# A nanobody against a DUF3168 domain protein: swaps around an arginine helix

The most distinctive feature of this site is an arginine on a target helix, bordered by a loop that offers proline, alanine and leucine. A binder here has to satisfy a positive charge and cover a greasy surface at once. The target is a DUF3168 domain-containing protein from Micromonosporaceae; the name marks a domain of unknown function. The binder is a nanobody, a single antibody domain that binds mainly through three loops, CDR1 to CDR3.

All structures and binding outcomes on this page are computed; none has been measured.

Target sequence: MTVYVQPDVDAALVVYLTAHPALAPLHSGRVGTRLAPGSAPAVRTSSLGGAYAWPWESTPEFQIEWWGGDQAAASRLARTGEAALYGLLGPITGGWITALDIPLSMLWSPDETSGRARYLTQVQLTVNPEGST

Starting nanobody: QVQLQESGGGLVQAGGSLRLSCAASAAISRFISYGWYRQAPGKERAAAAAAYPDGYTYAADSVKGRFTISRDNAKNTVYLQMNSLKPEDTAVYYCAAFLSPYVPVWYWGQGTQVTVSS

Predicted structure:
Amino acid sequence: MTVYVQPDVDAALVVYLTAHPALAPLHSGRVGTRLAPGSAPAVRTSSLGGAYAWPWESTPEFQIEWWGGDQAAASRLARTGEAALYGLLGPITGGWITALDIPLSMLWSPDETSGRARYLTQVQLTVNPEGST
Amino acid sequence: QVQLQESGGGLVQAGGSLRLSCAASAAISRFISYGWYRQAPGKERAAAAAAYPDGYTYAADSVKGRFTISRDNAKNTVYLQMNSLKPEDTAVYYCAAFLSPYVPVWYWGQGTQVTVSS
């Protein structure tokens, strides 16, 4: 009997977006599952859940919020960030990302309370745990 | 495949200036971003300056006001003007670019050494 533990894709996503050379100059490390305070450009990721095709394959979905001090900064971050997402394919700690889909691209969604600029991306990943293939 | 070749490095005294050049085998107009990244001995590679298609430029706090990134589309070349150099600027400087023919890929040059003596 083989038991497969799913990799921590939430962490892998945050690490990837934080370290990406094209993105780091824009967000200056303000990447996480909680929005960094202030109005400087930042990235927030949120798990949306997903399907689990027993015994090993999962399809977690994430919302990525691309925040800017203005619309131009948010758009720059979002367009650069969406291009960078394709580099997620491949090995991660504890498994593999084998496919990526972007069902929602570049949705303009400013925060109504603060007026702070934001674009949204939704990404679906196909994930296989270590040892399953 | 995109090739990036740095030049213009060398030894310079503190307070001096250098201009780094990066010749690209692909049109700079195709770049999603590009920049200069440096790695000092014992340290991780980090962005010194970067540029984006809408004209926005980035400079690290440690070099702001001293380093200026620019480009010449006709010569297919990216530049880094480095003024008021300090010994802390000693590093290998890499030209890098992110572009998308079909799949966005990050390309690195081979690096050029900059050494600032006191």
């Amino acid at each position: 009997m083989t038991v497969y533990v799913q990799p921590d894709v939430d962490a892998a996503l945050v690490v990837y977006l934080t370290a990406h050379p094209a993105l780091a100059p824009l967000h200056s490390g303000r990447v996480g599952t909680r929005l960094a305070p202030g109005s400087a450009p930042a990235v927030r990721t949120s798990s949306l859940g997903g399907a689990y095709a027993w015994p090993w394959e999962s399809t977690p979905e994430f919302q990525i919020e691309w925040w800017g001090g203005d619309q131009a900064a948010a758009s720059r971050l979002a367009r650069t960030g969406e291009a960078a997402l394709y580099g997620l394919l491949g090995p991660i700690t504890g498994g593999w990302i084998t496919a990526l889909d972007i069902p929602l691209s570049m949705l303009w969604s400013p925060d109504e309370t603060s007026g702070r600029a934001r674009y949204l991306t939704q990404v679906q990943l196909t994930v296989n745990p270590e040892g399953s293939t | 495949q995109v090739q990036l070749q740095e030049s213009g490095g060398g030894l310079v005294q503190a307070g001096g200036s250098l201009r780094l050049s990066c010749a690209a085998s692909a049109a700079i107009s195709r770049f999603i971003s590009y920049g200069w990244y440096r790695q000092a001995p014992g340290k991780e590679r980090a962005a010194a300056a970067a540029a984006y298609p809408d004209g926005y430029t980035y400079a690290a706090d440690s070099v702001k006001g001293r380093f200026t990134i620019s480009r010449d589309n006709a010569k297919n070349t990216v530049y880094l003007q480095m003024n008021s150099l300090k010994p802390e600027d000693t590093a290998v400087y890499y030209c890098a670019a992110f572009l998308s023919p079909y799949v966005p890929v990050w390309y690195w040059g081979q690096g050029t050494q900059v050494t600032v003596s006191s």

Numbering runs sequentially along each chain, so it differs from the usual antibody schemes.

The arginine is target Arg76. In the starting model, binder Asp54 in CDR2 forms a salt bridge with it, while binder Tyr52 and Tyr56 lie against it and target Leu26. Binder Phe98, in CDR3, covers His20, Ala22, Ala83 and Ala84 of the target. Binder Tyr37 and Trp108, both framework residues, and Trp106 in CDR3 rest on target Pro21. Each trial below changes the parent, meaning the best design so far.

## Trial 1: F98Y

Phe98 sits in CDR3, with its ring against target His20, Ala22, Ala83 and Ala84. This swap keeps the ring and adds a hydroxyl. Predicted affinity decreases sharply, and the parent stays. The model no longer settles on a dependable placement, so the tyrosine's contacts are unknown. A likely reason is that the added polar group suits this mostly nonpolar patch poorly.

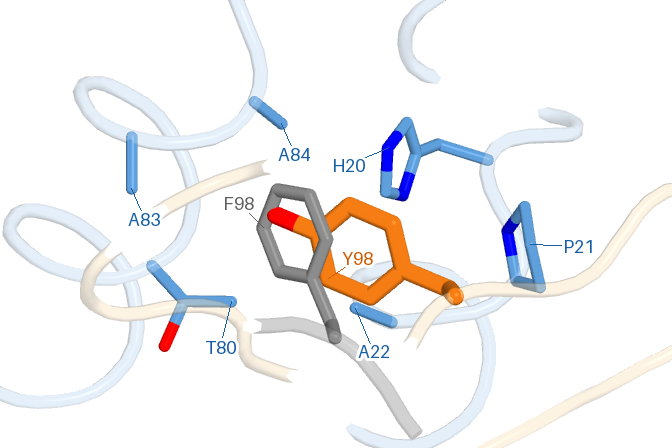
F98Y, with the old side chain in gray, the new one in orange and target residues His20, Pro21, Ala22, Thr80, Ala83 and Ala84 in blue. Each close-up shows one of several predicted models, with close polar atoms joined by dashes; only those that persist from model to model count as bonds in the text.

## Trial 2: Y56D

Tyr56 in CDR2 lies across target Leu26 and Arg76. The swap to aspartate replaces a large aromatic side chain with a small, negatively charged one. The variant is expected to be a much weaker binder, so the parent is unchanged. No reliable pose emerges. An acid might seem welcome near an arginine, but it cannot replace the ring's broad contact with Leu26, which probably matters more here.

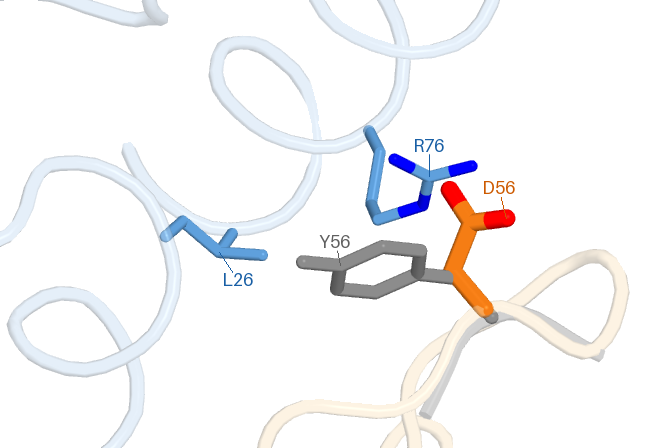
Y56D, laid onto the earlier design's pose, with target Leu26 and Arg76.

## Trial 3: Y52T

Tyr52, also in CDR2, touches target Leu26 and Arg76, and its side chain hydrogen-bonds to the backbone of target Ala22. Threonine keeps a hydroxyl but loses the ring. By the score, the variant is far inferior to the parent, which is retained. The prediction gives no trustworthy position for the threonine. The probable cost is the lost aromatic surface, since threonine is much smaller.

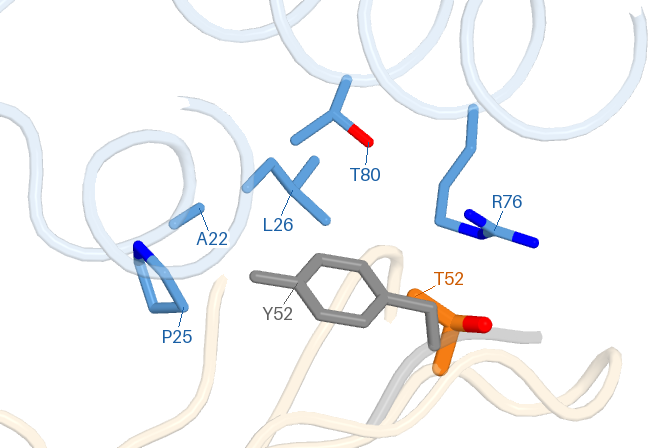
Y52T, laid onto the earlier design's pose, with target Ala22, Pro25, Leu26, Arg76 and Thr80.

## Trial 4: F98K

This trial returns to Phe98 and its contacts with target His20, Ala22, Ala83 and Ala84, now putting a long, positively charged lysine there. The predicted loss of affinity is large, and the parent carries on. Again the interface is not modelled with confidence. A charged group is likely to be a poor match for a surface made largely of alanine.

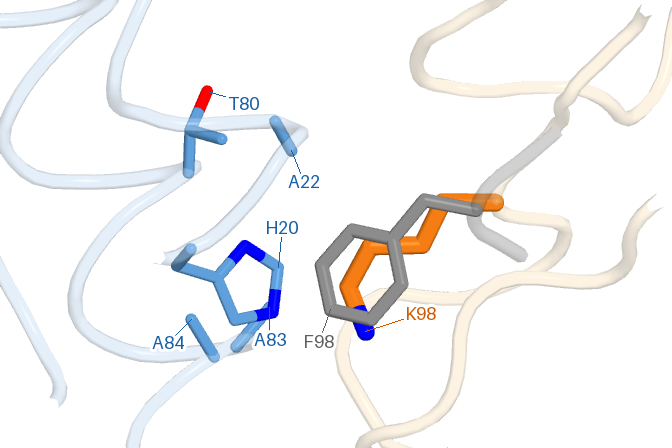
F98K, laid onto the earlier design's pose, with target His20, Ala22, Thr80, Ala83 and Ala84.

## Trial 5: Y58R

Tyr58, towards the end of CDR2, rests against target Pro25. The swap exchanges its aromatic ring for a flexible, positively charged arginine. The result is expected to be a much weaker binder, and the parent remains in place. Where the arginine would go is unclear from the model. Proline and an aromatic ring commonly pair well, and losing that pairing may explain the drop.

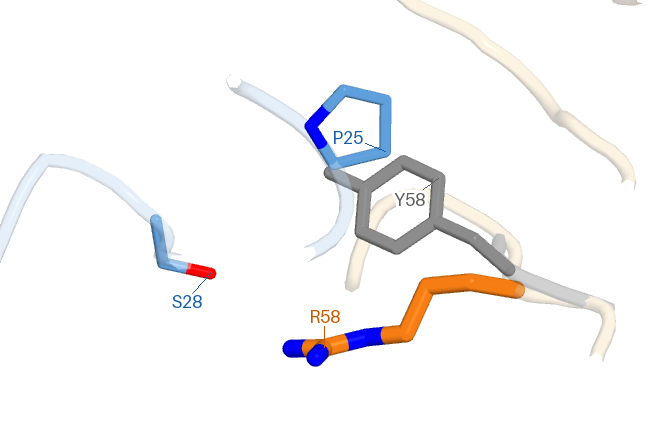
Y58R, laid onto the earlier design's pose, with target Pro25 and Ser28.

## Trial 6: D54P

Asp54 in CDR2 is the binder's partner for target Arg76, both touching it and forming a salt bridge. Proline has no charge to offer. Predicted affinity decreases by a wide margin, so the parent is kept. The complex is not placed reliably. The simplest inference is that Arg76 loses its opposite charge.

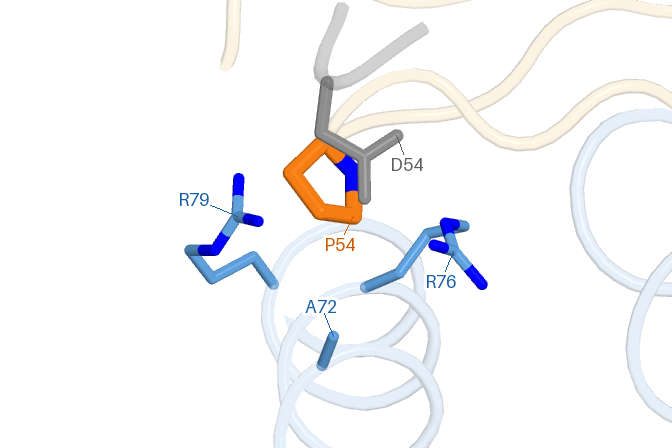
D54P, laid onto the earlier design's pose, with target Ala72, Arg76 and Arg79.

## Trial 7: D54K

The same aspartate, with the same salt bridge to target Arg76, is now replaced by lysine, which reverses the charge. This variant is far inferior by the score, and the parent stands. No convincing pose is found. Two positive groups would be expected to repel each other here, on top of the lost salt bridge.

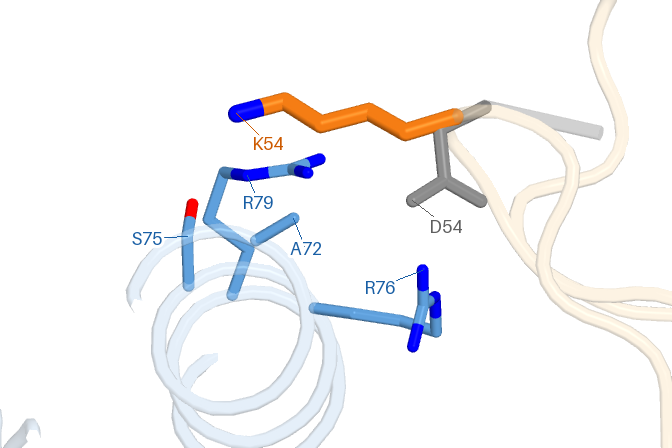
D54K, laid onto the earlier design's pose, with target Ala72, Ser75, Arg76 and Arg79.

## Trial 8: P53D

Pro53 is next to Asp54 in CDR2 but has no steady contact with the target. The swap puts a negative charge there. Predicted affinity increases, and P53D becomes the new parent. The new Asp53 forms a salt bridge with target Arg79, while binder Phe98 also comes into contact with target Thr80. The likely reason is charge pairing: a position that was idle now answers a second arginine.

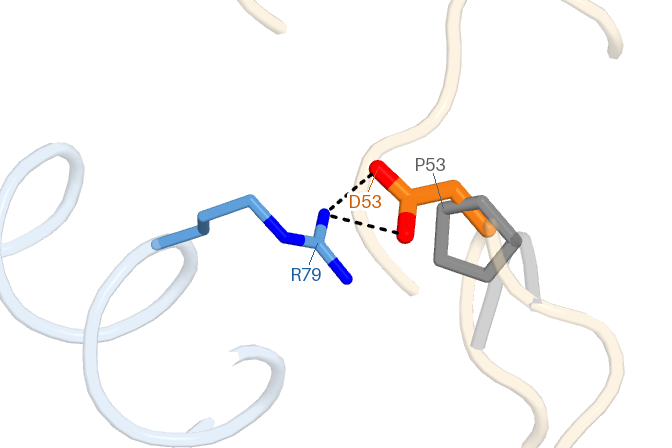
P53D, with target Arg79.

## Trial 9: D54Y

With Asp53 now in the parent, Asp54 still holds its salt bridge to target Arg76. Tyrosine brings a large ring but no negative charge. The variant is expected to bind far more weakly, so the P53D parent is retained. Its pose cannot be relied on. Since an aromatic side chain could in principle lie against an arginine, the result suggests that the charge at this position matters more than bulk.

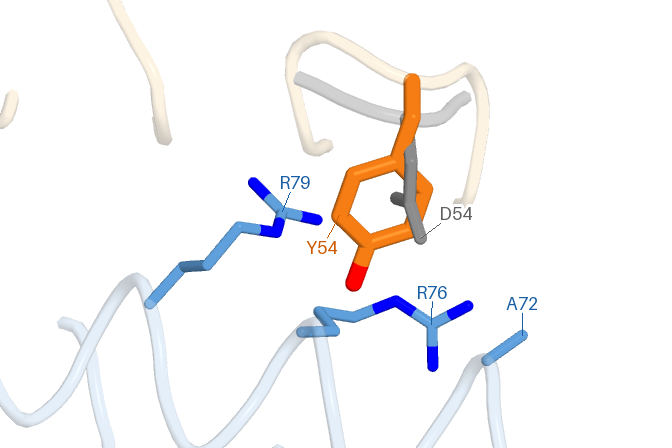
D54Y, laid onto the earlier design's pose, with target Ala72, Arg76 and Arg79.

## Trial 10: Y56I

Tyr56 spans target Leu26 and Arg76. Isoleucine is also nonpolar in character, but smaller and without a ring. By the score it is much inferior, and the parent does not change. This time the model does show the new contacts: Ile56 still touches Arg76 but no longer reaches Leu26. The smaller side chain probably covers too little of the surface that tyrosine bridges.

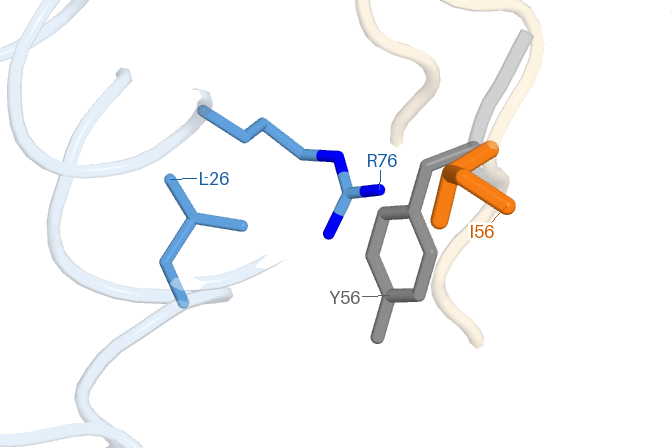
Y56I, with target Leu26 and Arg76.

## Trial 11: P104W

Pro104 in CDR3 touches target Ala83 and Tyr86. Tryptophan offers a far larger aromatic surface at the same spot. Predicted affinity barely moves, and the parent is kept. Trp104 stays on Tyr86 but gives up Ala83, which the neighboring binder residue Val103 picks up instead. Contacts seem to be redistributed rather than added, which may be why the extra size brings no predicted benefit.

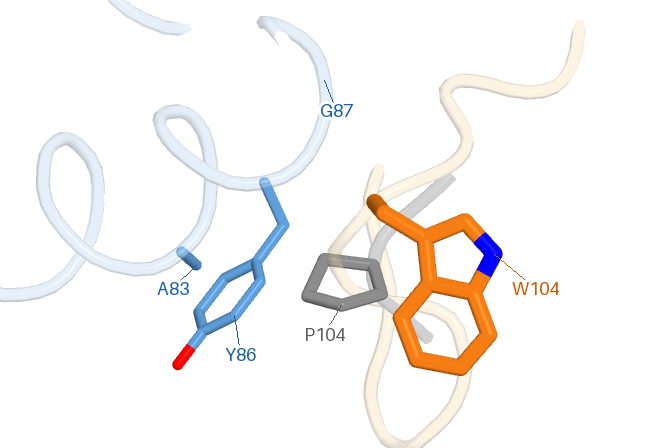
P104W, with target Ala83, Tyr86 and Gly87.

## Trial 12: S33L

Ser33 in CDR1 makes only marginal contact with target Ala22. Leucine is larger and nonpolar. The two designs are predicted to bind about equally well, so the parent continues. Leu33 does settle against Ala22, more firmly than the serine did. The contacts alone do not explain why this fails to help; one more touch on a small alanine may simply be worth little.

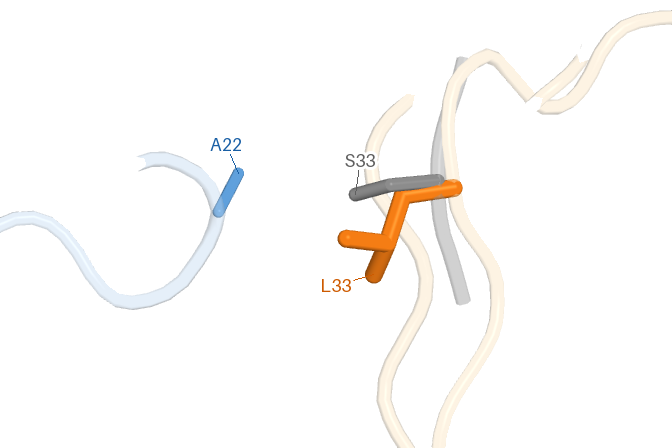
S33L, with target Ala22.

## Trial 13: F98L

In the current parent, Phe98 touches target His20, Ala22, Thr80, Ala83 and Ala84. Leucine stays nonpolar but is smaller and has no ring. The variant is superior by the score, and the parent now carries both P53D and F98L. Leu98 keeps Ala22, Thr80 and Ala83 while losing His20 and Ala84; binder Trp106 takes up His20. A compact nonpolar side chain plausibly suits this alanine-rich patch, although the shift at Trp106 may contribute too.

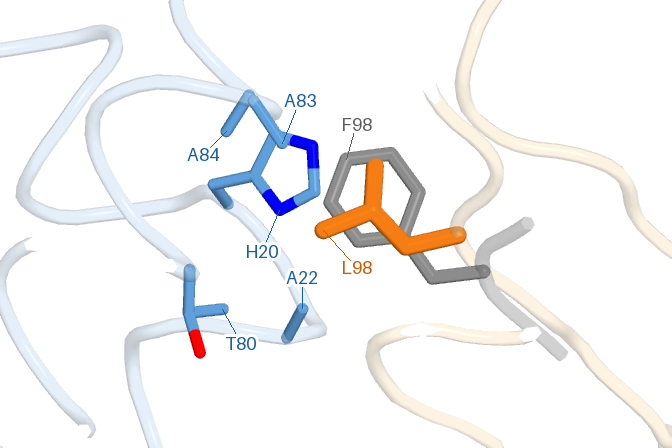
F98L, with target His20, Ala22, Thr80, Ala83 and Ala84.

## Trial 14: Y52F

Tyr52 still touches target Leu26 and Arg76 and hydrogen-bonds to the backbone of Ala22. Phenylalanine keeps the ring and removes only the hydroxyl. Predicted affinity stays essentially level, and the parent is retained. Phe52 holds Leu26 and Arg76 but loses the hydrogen bond. That bond therefore appears to add little to the prediction, with the ring doing most of the work.

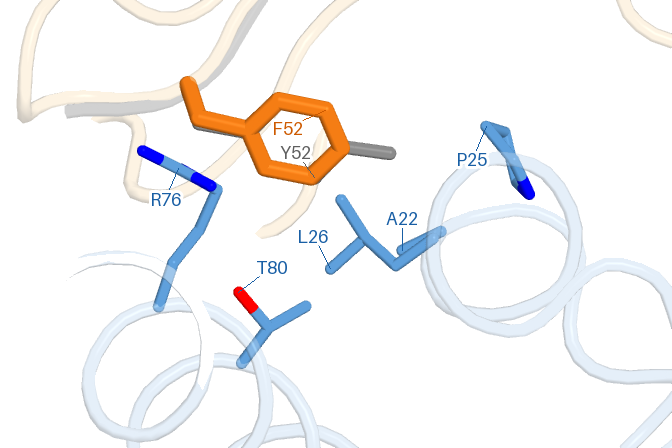
Y52F, with target Ala22, Pro25, Leu26, Arg76 and Thr80.

## Trial 15: Y52M

At the same tyrosine, with the same contacts, methionine supplies a nonpolar side chain of fair length but no ring. It is expected to be a much weaker binder, and the parent keeps its place. The model offers no firm position for Met52. Taken with the phenylalanine result, this points to aromaticity, not just greasiness, as the need here.

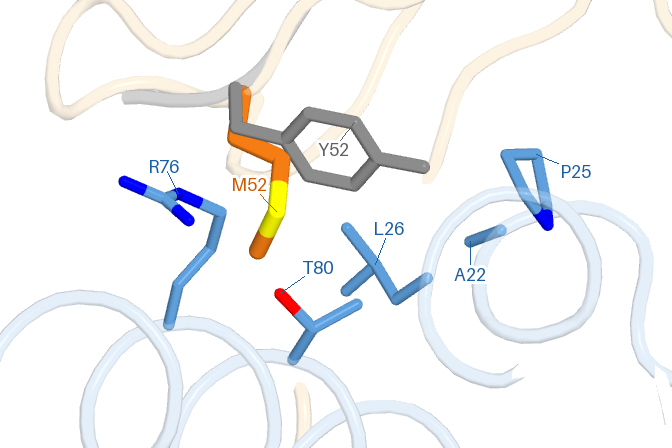
Y52M, laid onto the earlier design's pose, with target Ala22, Pro25, Leu26, Arg76 and Thr80.

## The final design: P53D/F98L

The best design carries two swaps, P53D and F98L, and is predicted to bind better than the starting nanobody. Its interface is modelled with confidence. Asp53 and Asp54 pair with target Arg79 and Arg76 respectively, and Leu98 sits on Ala22, Thr80 and Ala83.

Final nanobody: QVQLQESGGGLVQAGGSLRLSCAASAAISRFISYGWYRQAPGKERAAAAAAYDDGYTYAADSVKGRFTISRDNAKNTVYLQMNSLKPEDTAVYYCAALLSPYVPVWYWGQGTQVTVSS

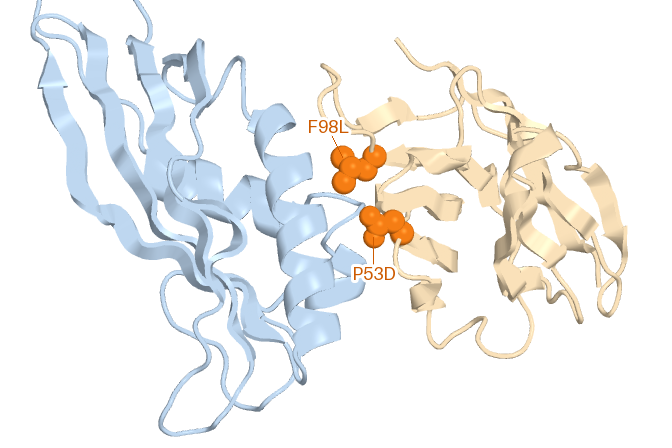
The whole final complex, with the target in pale blue, the binder in pale orange and the side chains that differ from the start as orange spheres.

## What this target wants from a binder

The predictions favor negative charge opposite the arginine helix. Position 54 should stay aspartate for target Arg76: proline, lysine and tyrosine all fare much worse. Aspartate at 53 adds a partner for Arg79.

Beside those charges, the predictions favor aromatic rings. Position 52 tolerates tyrosine or phenylalanine, but not threonine or methionine. Tyrosine at 56 covers Leu26 and Arg76 in a way that neither aspartate nor isoleucine replaces. Tyrosine at 58 also looks worth keeping against Pro25, though only arginine was tried there.

Position 98 calls for a nonpolar side chain, with leucine predicted to be better than phenylalanine. Tyrosine and lysine do badly, although both were tried before Asp53 was in place. Positions 33 and 104 look permissive, as larger side chains there change little.

Binder residues Ile32, Tyr37, Trp106 and Trp108 also line the modelled interface, but no swap tests them, so their importance remains open. The main things to avoid are losing the charge at 54, trimming the rings at 52 and 56, and placing polar or charged groups at 98.